The target is a PqqD family protein from Pseudomonadota, possibly just one domain of it: MQYRPNEPDVVSEILDGEAVVIHLQSGTYYSLRDAALDVWQGLAAGWTADDIAACLADDAGVARESVAEPVADFVAQLVAEELVVPYATAGRDAARPFAPRGVFAAPQLQKFTDMQEMLLIDPIHEVTEAGWPIKNPKAE

The binder is a nanobody, and it starts from this sequence: QVQLVESGGGLVRTGGSLRLSCAASGSTLGDYLYKWYRQAPGLQREWIATIVTPDVALYASSVEGRFTGSRENEETVYLYLNNLEPEDTAVYYCEVTPSGSQESYWGQGTQVTVSS

Predicted starting complex, target first:
């Protein structure tokens, strides 16, 4: 089973090693870094969770079994948040969609109810004219 | 407190099929993921499936294409075991770990034995 970003309801942008993902219907924001970013990019390129896990394990020099479950758990969280949907496989990009990291840690889905919460966690996040929402009107 | 009870195990011949079930009771679990594991004698417990929605599950490569997981409702999940081989002989467990928790809840397991 293949999973792909839930477009057009879900939009994302990658900047400085982070994907910021927005579910337009719920208004929820998500931050994906490291392995989470790699999985996101792999799914967008048509890779299966199993293929992504194998690639991450090879990059880190660890057993594929130790990576498969954390990756599957993360994809399951993406499905539960409606960020990805099942997709009938027609093919995938041949080129790997993410660079090797050399280490593996379980991917994490960081969820925020508005942009202000996300800015507080990583102050280098900025809202730009290039398609990110205008600054959250409630600031603490 | 969550209690999980697996059932549906038994003795089956090579190439046979079984349906395992996992019933949860106790406190409301909310949005959580059911997982299936198995453990053969003398081996470490092996993750085999994560059940997400009624129609969505993710599998270890060792069982993909042969095993199918599904979720009937918040309290019941199934694991369909097809094309069983002797190496599938194990005690099968279901597990939940609530989001943001380090506490896992496990069933007592159900024995699957596959004969030649």
């Amino acid at each position: 089973m293949q999973y792909r970003p839930n477009e057009p309801d879900v939009v994302s942008e990658i900047l400085d090693g982070e994907a910021v993902v927005i579910h337009l219907q719920s208004g929820t924001y998500y931050s994906l870094r490291d392995a989470a970013l790699d999985v996101w990019q792999g799914l967008a390129a048509g890779w299966t969770a199993d293929d992504i896990a194998a690639c991450l394990a090879d990059d880190a020099g660890v057993a594929r079994e130790s990576v498969a479950e954390p990756v599957a758990d993360f994809v399951a969280q993406l499905v539960a948040e409606e960020l990805v949907v099942p997709y009938a496989t027609a093919g995938r990009d041949a080129a790997r969609p993410f660079a090797p990291r050399g280490v593996f840690a379980a991917p994490q889905l960081q969820k925020f109810t508005d942009m202000q919460e996300m800015l507080l966690i990583d102050p280098i996040h900025e809202v730009t004219e290039a398609g990110w929402p205008i600054k959250n009107p409630k600031a603490e | 407190q969550v209690q999980l009870v697996e059932s549906g195990g038994g003795l089956v011949r090579t190439g046979g099929s079984l349906r395992l079930s996992c019933a949860a009771s106790g406190s409301t679990l909310g949005d959580y993921l059911y997982k299936w594991y198995r453990q053969a004698p003398g081996l470490q417990r092996e993750w085999i499936a994560t059940i997400v929605t009624p129609d969505v599950a993710l599998y270890a490569s060792s069982v993909e294409g042969r095993f199918t997981g599904s979720r009937e409702n918040e309290e019941t999940v199934y694991l369909y075991l097809n094309n069983l081989e002797p190496e599938d002989t194990a005690v099968y467990y279901c597990e939940v770990t609530p989001s943001g928790s380090q506490e896992s809840y496990w069933g007592q397991g159900t024995q699957v034995t596959v004969s030649s």

Residues are numbered sequentially along each chain, with no antibody scheme. Every structure and every effect on binding here is computed, and none is measured.

The site is mainly a helical stretch of the target, where the small or nonpolar A68, A72, V75, A76 and V79 lie beside the acidic E69 and D73, with the strand residue Y3 nearby. The nanobody meets the acids with K35, Y37 and T50, and covers the nonpolar surface with L33, W47, V52, V56 and L58. Each round changes the nanobody and compares the result with the parent, the best design so far.

We begin with S99Y in CDR3, where the serine has no steady contact with the target. Predicted affinity decreases, and the parent stays. The variant cannot be placed reliably on the target, so we have no contacts to explain the loss.

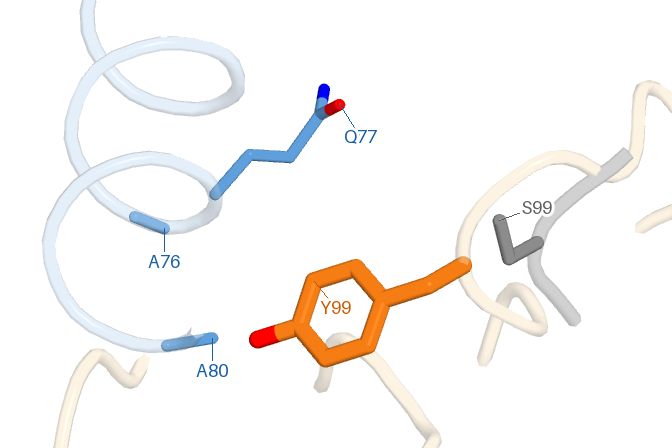
S99Y is shown near target A76, Q77 and A80, with the old side chain in gray, the new one in orange and target residues in blue. Here and below, any dashes link polar atoms that lie close in one sampled model; the discussion ignores those that don't recur across predictions.

Round two combines T50S and V52I in CDR2. T50 hydrogen-bonds to the target's D73, and V52 rests against its A76 and V79. The pair is predicted to weaken binding greatly, and no dependable pose emerges. Serine keeps the hydroxyl but drops a methyl group that may orient it, while isoleucine adds bulk. Either could be responsible.

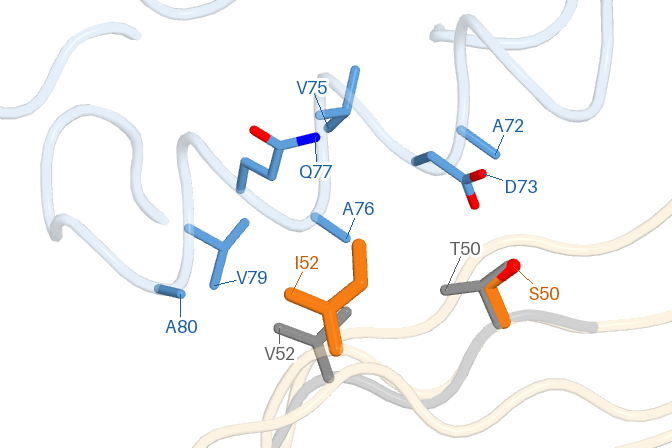
T50S and V52I are laid onto the parent's pose beside target D73, A76 and V79.

Next is V56F, at a CDR2 valine that touches the target's Y3 and V79. This variant scores far below the parent, and its placement is uncertain. An aromatic ring might seem a natural partner for a tyrosine, but it may need more room than this edge of the site offers.

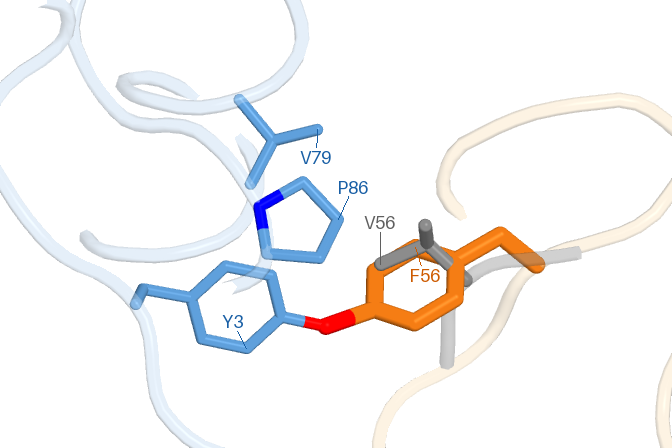
V56F is shown with target Y3, V79 and P86.

Round four brings L33N and L58R. L33, in CDR1, leans on the target's A76, while L58, in CDR2, spans A72, V75 and A76. Predicted binding is sharply reduced, with no convincing arrangement of the complex. Both substitutions put polar groups against nonpolar surface, a plausible cost that we cannot divide between them.

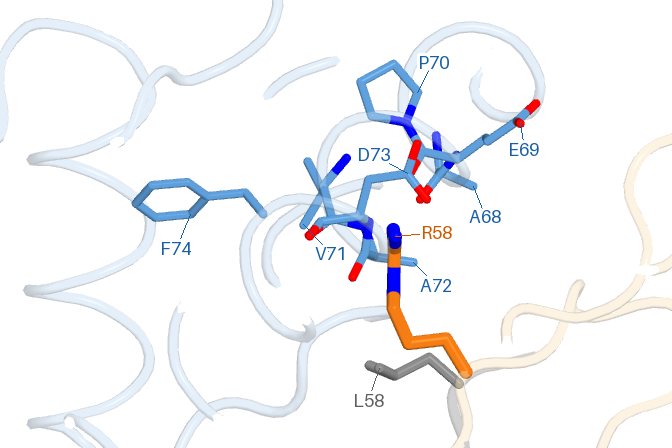
L58R is laid onto the parent's pose near target A68, E69, A72 and D73.

Now T50K replaces the threonine that hydrogen-bonds to the target's D73. Predicted affinity decreases steeply, and the model no longer settles on a pose. Lysine complements aspartate in charge, but it is much longer than threonine, and the nanobody's K35 already pairs with that acid. The position probably needs a short reach.

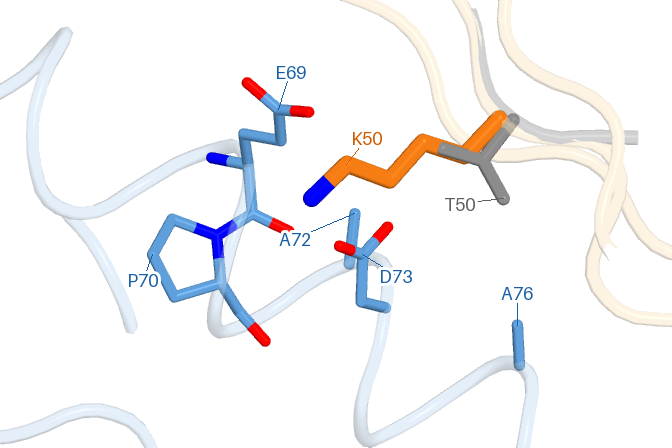
T50K is laid onto the parent's pose near target E69, A72, D73 and A76.

In round six, V52M changes the valine lying against the target's A76 and V79. The modelled interface deteriorates badly, leaving no trustworthy contacts to inspect. Methionine is still hydrophobic, so the likely issue is shape: a long, flexible chain may fit this shallow surface less well than a compact one.

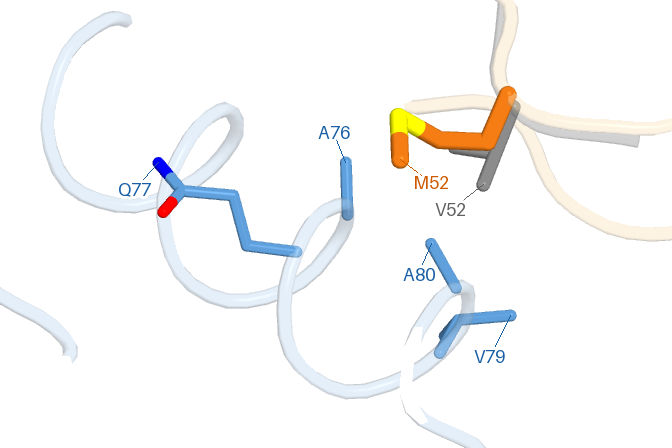
V52M is laid onto the parent's pose beside target A76, Q77, V79 and A80.

Then comes L58S, at the leucine covering the target's A72, V75 and A76. It is predicted to weaken binding by a wide margin, and the pose becomes unreliable. Serine is small and polar, and presumably leaves that nonpolar patch uncovered.

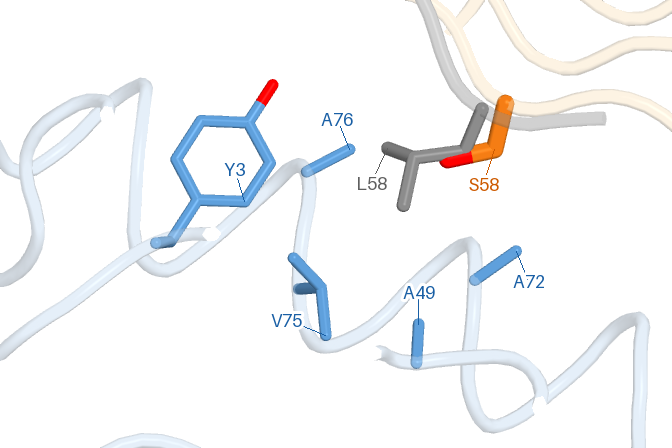
L58S is shown with target A72, V75 and A76.

Round eight makes K35N in CDR1. The lysine forms salt bridges with the target's E69 and D73, and also lies against D73. The variant scores well below the parent and finds no consistent placement. Asparagine can hydrogen-bond, but it lacks the charge and the length that probably let lysine serve both acids.

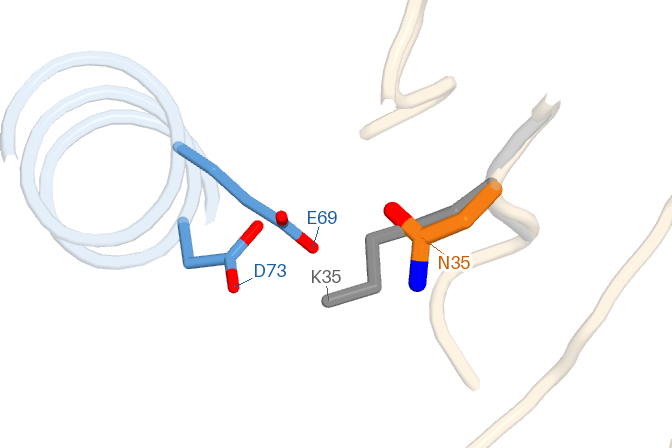
K35N is laid onto the parent's pose with target E69 and D73.

With L58A we return to the leucine over the target's A72, V75 and A76. Predicted binding is greatly reduced, again without a credible pose. Alanine is nonpolar, so serine's hydroxyl is unlikely to be the whole story at this position. The side chain seems to need enough volume to reach the helix.

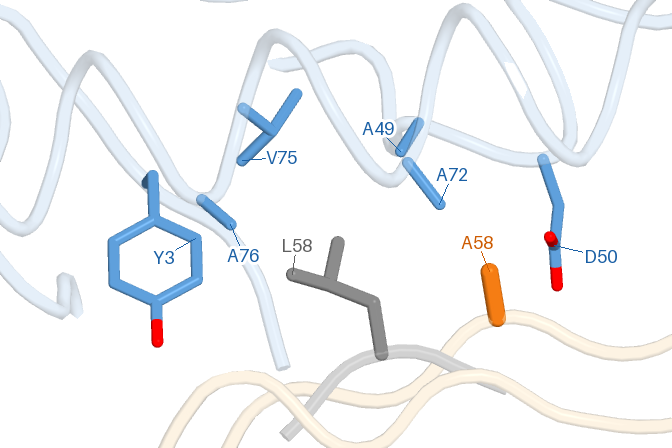
L58A is shown facing target A72, V75 and A76.

Round ten pairs V56I with L58S. The valine contacts the target's Y3 and V79, and the leucine its A72, V75 and A76. Predicted affinity decreases heavily, and the docking is uncertain. L58S alone already causes a large loss, so all we learn about the isoleucine is that it does not rescue it.

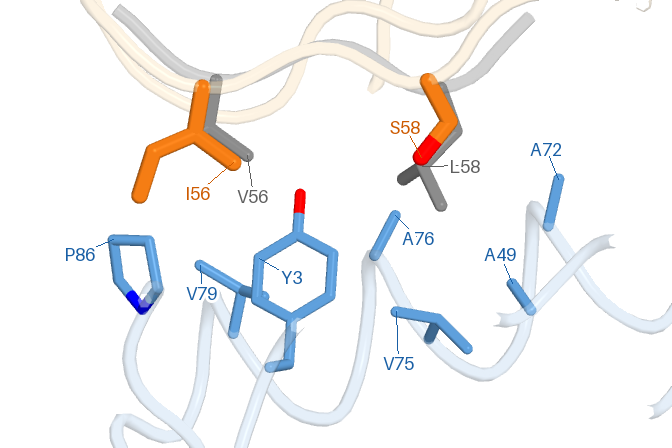
V56I and L58S are shown with target Y3, A72, V75, A76 and V79.

Back in CDR3, T97W replaces a threonine that makes no lasting contact with the target. Predicted binding is improved, and this variant becomes the parent. The tryptophan has no steady target contact either, but the pose shifts, and the nanobody's V52 now reaches the target's A80. The benefit may be indirect, with the large ring changing how the nanobody sits.

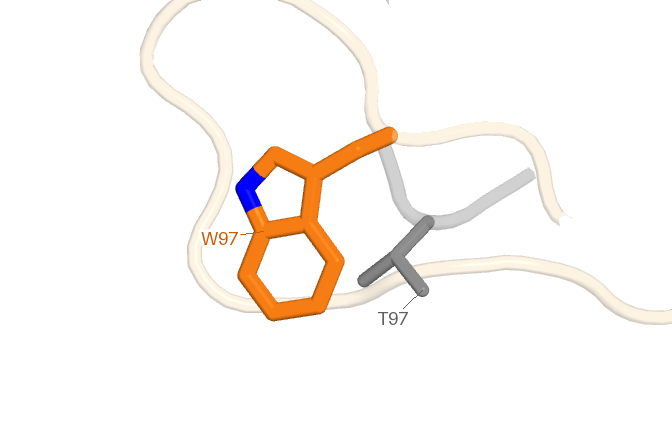
T97W is shown with no target residue close enough to be drawn.

Round twelve tries A57S and L58Y in CDR2. A57 only grazes the target's Y3, while L58 still covers A72, V75 and A76. Together they score far below the new parent, and no pose can be trusted. Tyrosine may be too large and flat for the space leucine fills, though the serine could contribute as well.

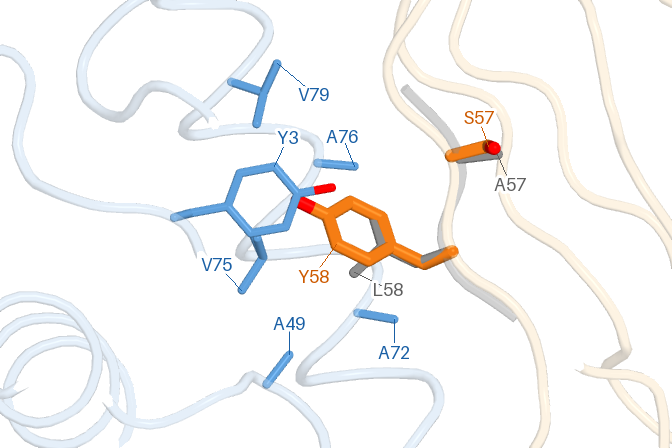
A57S and L58Y are laid onto the parent's pose near target Y3, A72, V75 and A76.

L58V follows, at the same leucine over the target's A72, V75 and A76. It is predicted to weaken binding, though less severely than serine or alanine did in the earlier parent. Valine keeps only the contact with A72, and its neighbors rearrange. The nanobody's V52 trades target A80 for Y3, and V56 leaves Y3 and V79 for M1. Leucine's extra reach appears to matter both for covering the patch and for seating CDR2.

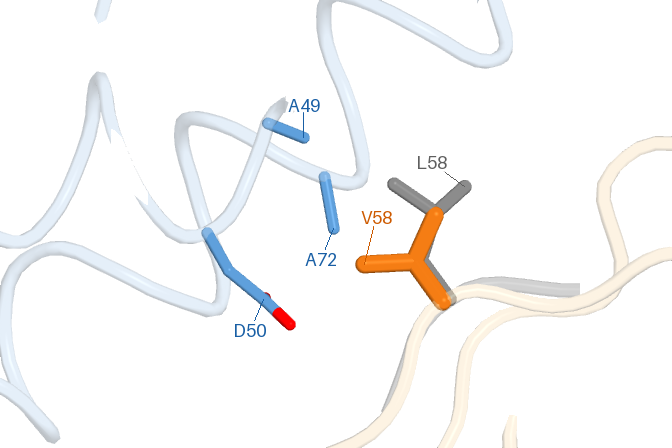
L58V is shown with target A49, D50 and A72, with the old binder laid onto the new pose.

Round fourteen makes P98F, at a CDR3 proline with no steady target contact. Predicted affinity increases substantially, and the substitution is carried forward. The phenylalanine makes no stable contact of its own, but the pose shifts again, and the nanobody's W97 and T50 now press against the target's D73. There are apparent costs: V52 loses target A80, V56 loses Y3 and V79, and the nanobody's D31 approaches the like-charged E81. The contacts do not readily explain so large a gain. Replacing the rigid proline may let CDR3 present W97 better.

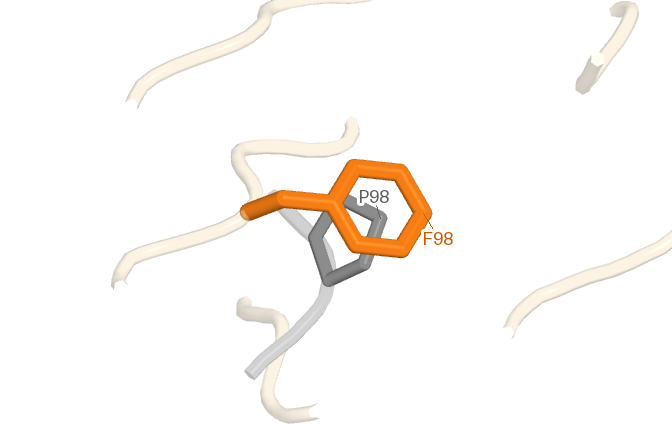
P98F is shown with no target residue near enough to appear.

Next, T50E comes with T53L in CDR2. T50 now both hydrogen-bonds to and lies against the target's D73, while T53 just brushes V79. The modelled interface deteriorates severely, and the nanobody has no reliable placement. A longer, negative side chain next to D73 is the natural suspect, but T53L is not tested separately.

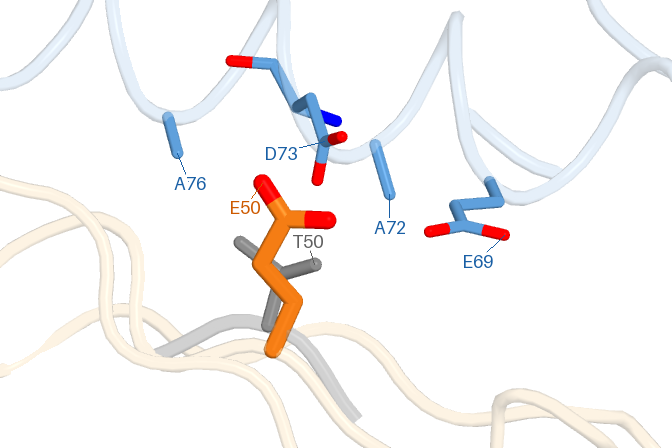
T50E is laid onto the parent's pose near target E69, A72, D73 and A76.

Round sixteen combines T50W and W97K. T50 has its hydrogen bond and close contact with the target's D73, and W97 lies against D73 and Q77. Predicted binding is much reduced, with the pose left unresolved. Tryptophan may crowd position 50, and lysine gives up the broad ring at position 97. We cannot say which matters more.

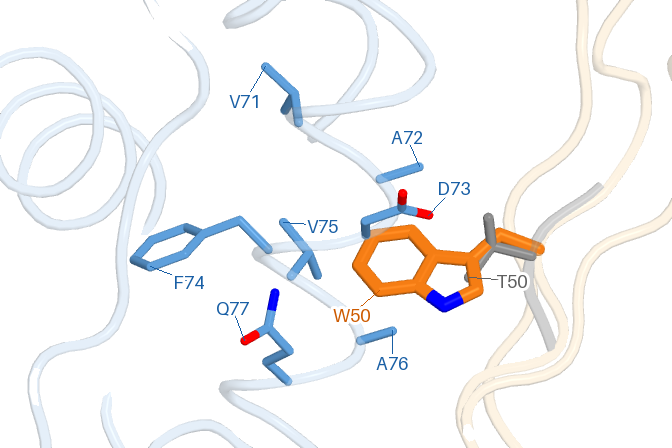
T50W is laid onto the parent's pose near target A72, D73, A76 and Q77.

Now we take P54E in CDR2 together with S99Y in CDR3. P54 has no steady target contact, whereas S99, in this parent, touches the target's Q77. The pair scores above the parent and replaces it. Y99 lies against Q77 and hydrogen-bonds to the target's E81, while E54 makes no lasting contact. V52 regains target A80 and V56 regains Y3 and V79, although L33 and T50 no longer nestle against D73.

Recall that S99Y lowered predicted affinity in the starting design. The intervening CDR3 changes may have brought it within reach of E81, but P54E arrives at the same time, so the tyrosine cannot take sole credit.

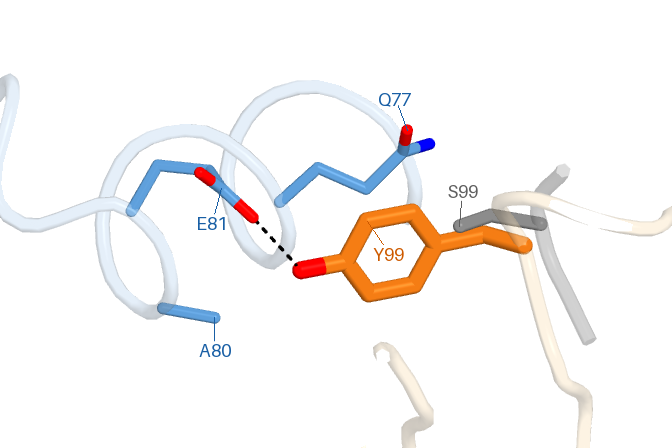
S99Y is shown with target Q77, A80 and E81.

In round eighteen, Y99F removes the hydroxyl from the tyrosine that touches the target's Q77 and hydrogen-bonds to E81. Predicted affinity decreases, and the tyrosine stays. Phenylalanine keeps the contact with Q77 but cannot make the hydrogen bond. Since the hydroxyl is the only chemical difference, that bond very likely contributes.

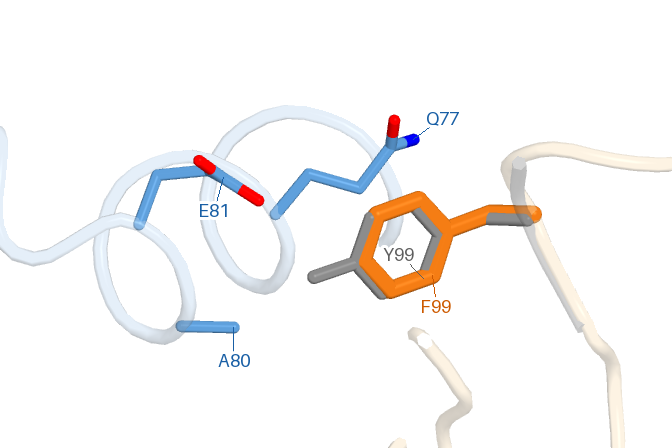
Y99F is shown with target Q77, A80 and E81, with the old binder laid onto the new pose.

The best design overall is therefore the one from round seventeen, carrying P54E, T97W, P98F and S99Y. It scores far above the start, and its interface is predicted with confidence.

Here is its sequence: QVQLVESGGGLVRTGGSLRLSCAASGSTLGDYLYKWYRQAPGLQREWIATIVTEDVALYASSVEGRFTGSRENEETVYLYLNNLEPEDTAVYYCEVWFYGSQESYWGQGTQVTVSS

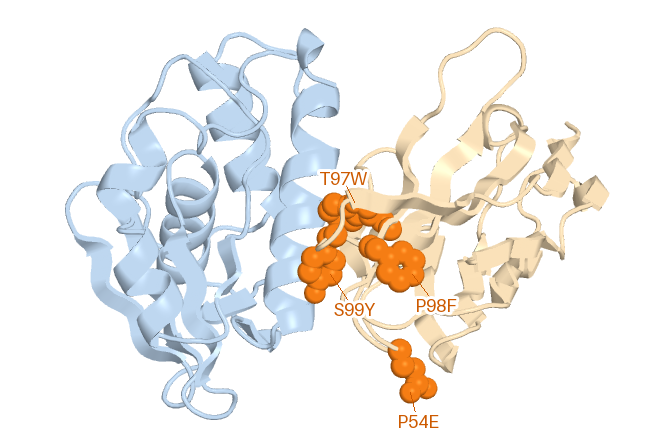
The final complex shows the target in pale blue and the binder in pale orange, with side chains that differ from the start as orange spheres.

So what does this target want? Over its nonpolar patch, the predictions favor aliphatic side chains of closely matched size: leucine at binder position 58 for target A72, V75 and A76, valine at 52 for A76, V79 and A80, and valine at 56 for Y3 and V79. Around the acids E69 and D73, they favor a long, positive lysine at 35 and a short threonine at 50 for the hydrogen bond to D73. The binder's L33, Y37 and W47 complete this face, though none is tested alone.

In CDR3, the predictions favor aromatics: tryptophan at 97 against target D73 and Q77, phenylalanine at 98, apparently acting indirectly, and, in the final background, tyrosine at 99 with its hydroxyl reaching E81. The final model also pairs the binder's D31 with target K111, while leaving D31 near E81 and the binder's E64 near target D50, like-charge pairings whose cost is untested.

What the predictions disfavor is shrinking the leucine at 58, enlarging the residues at 50, 52 or 56, removing the charge at 35, or losing the hydroxyl at 99. The predicted gains come from keeping that closely fitted core and changing the loop positions around it.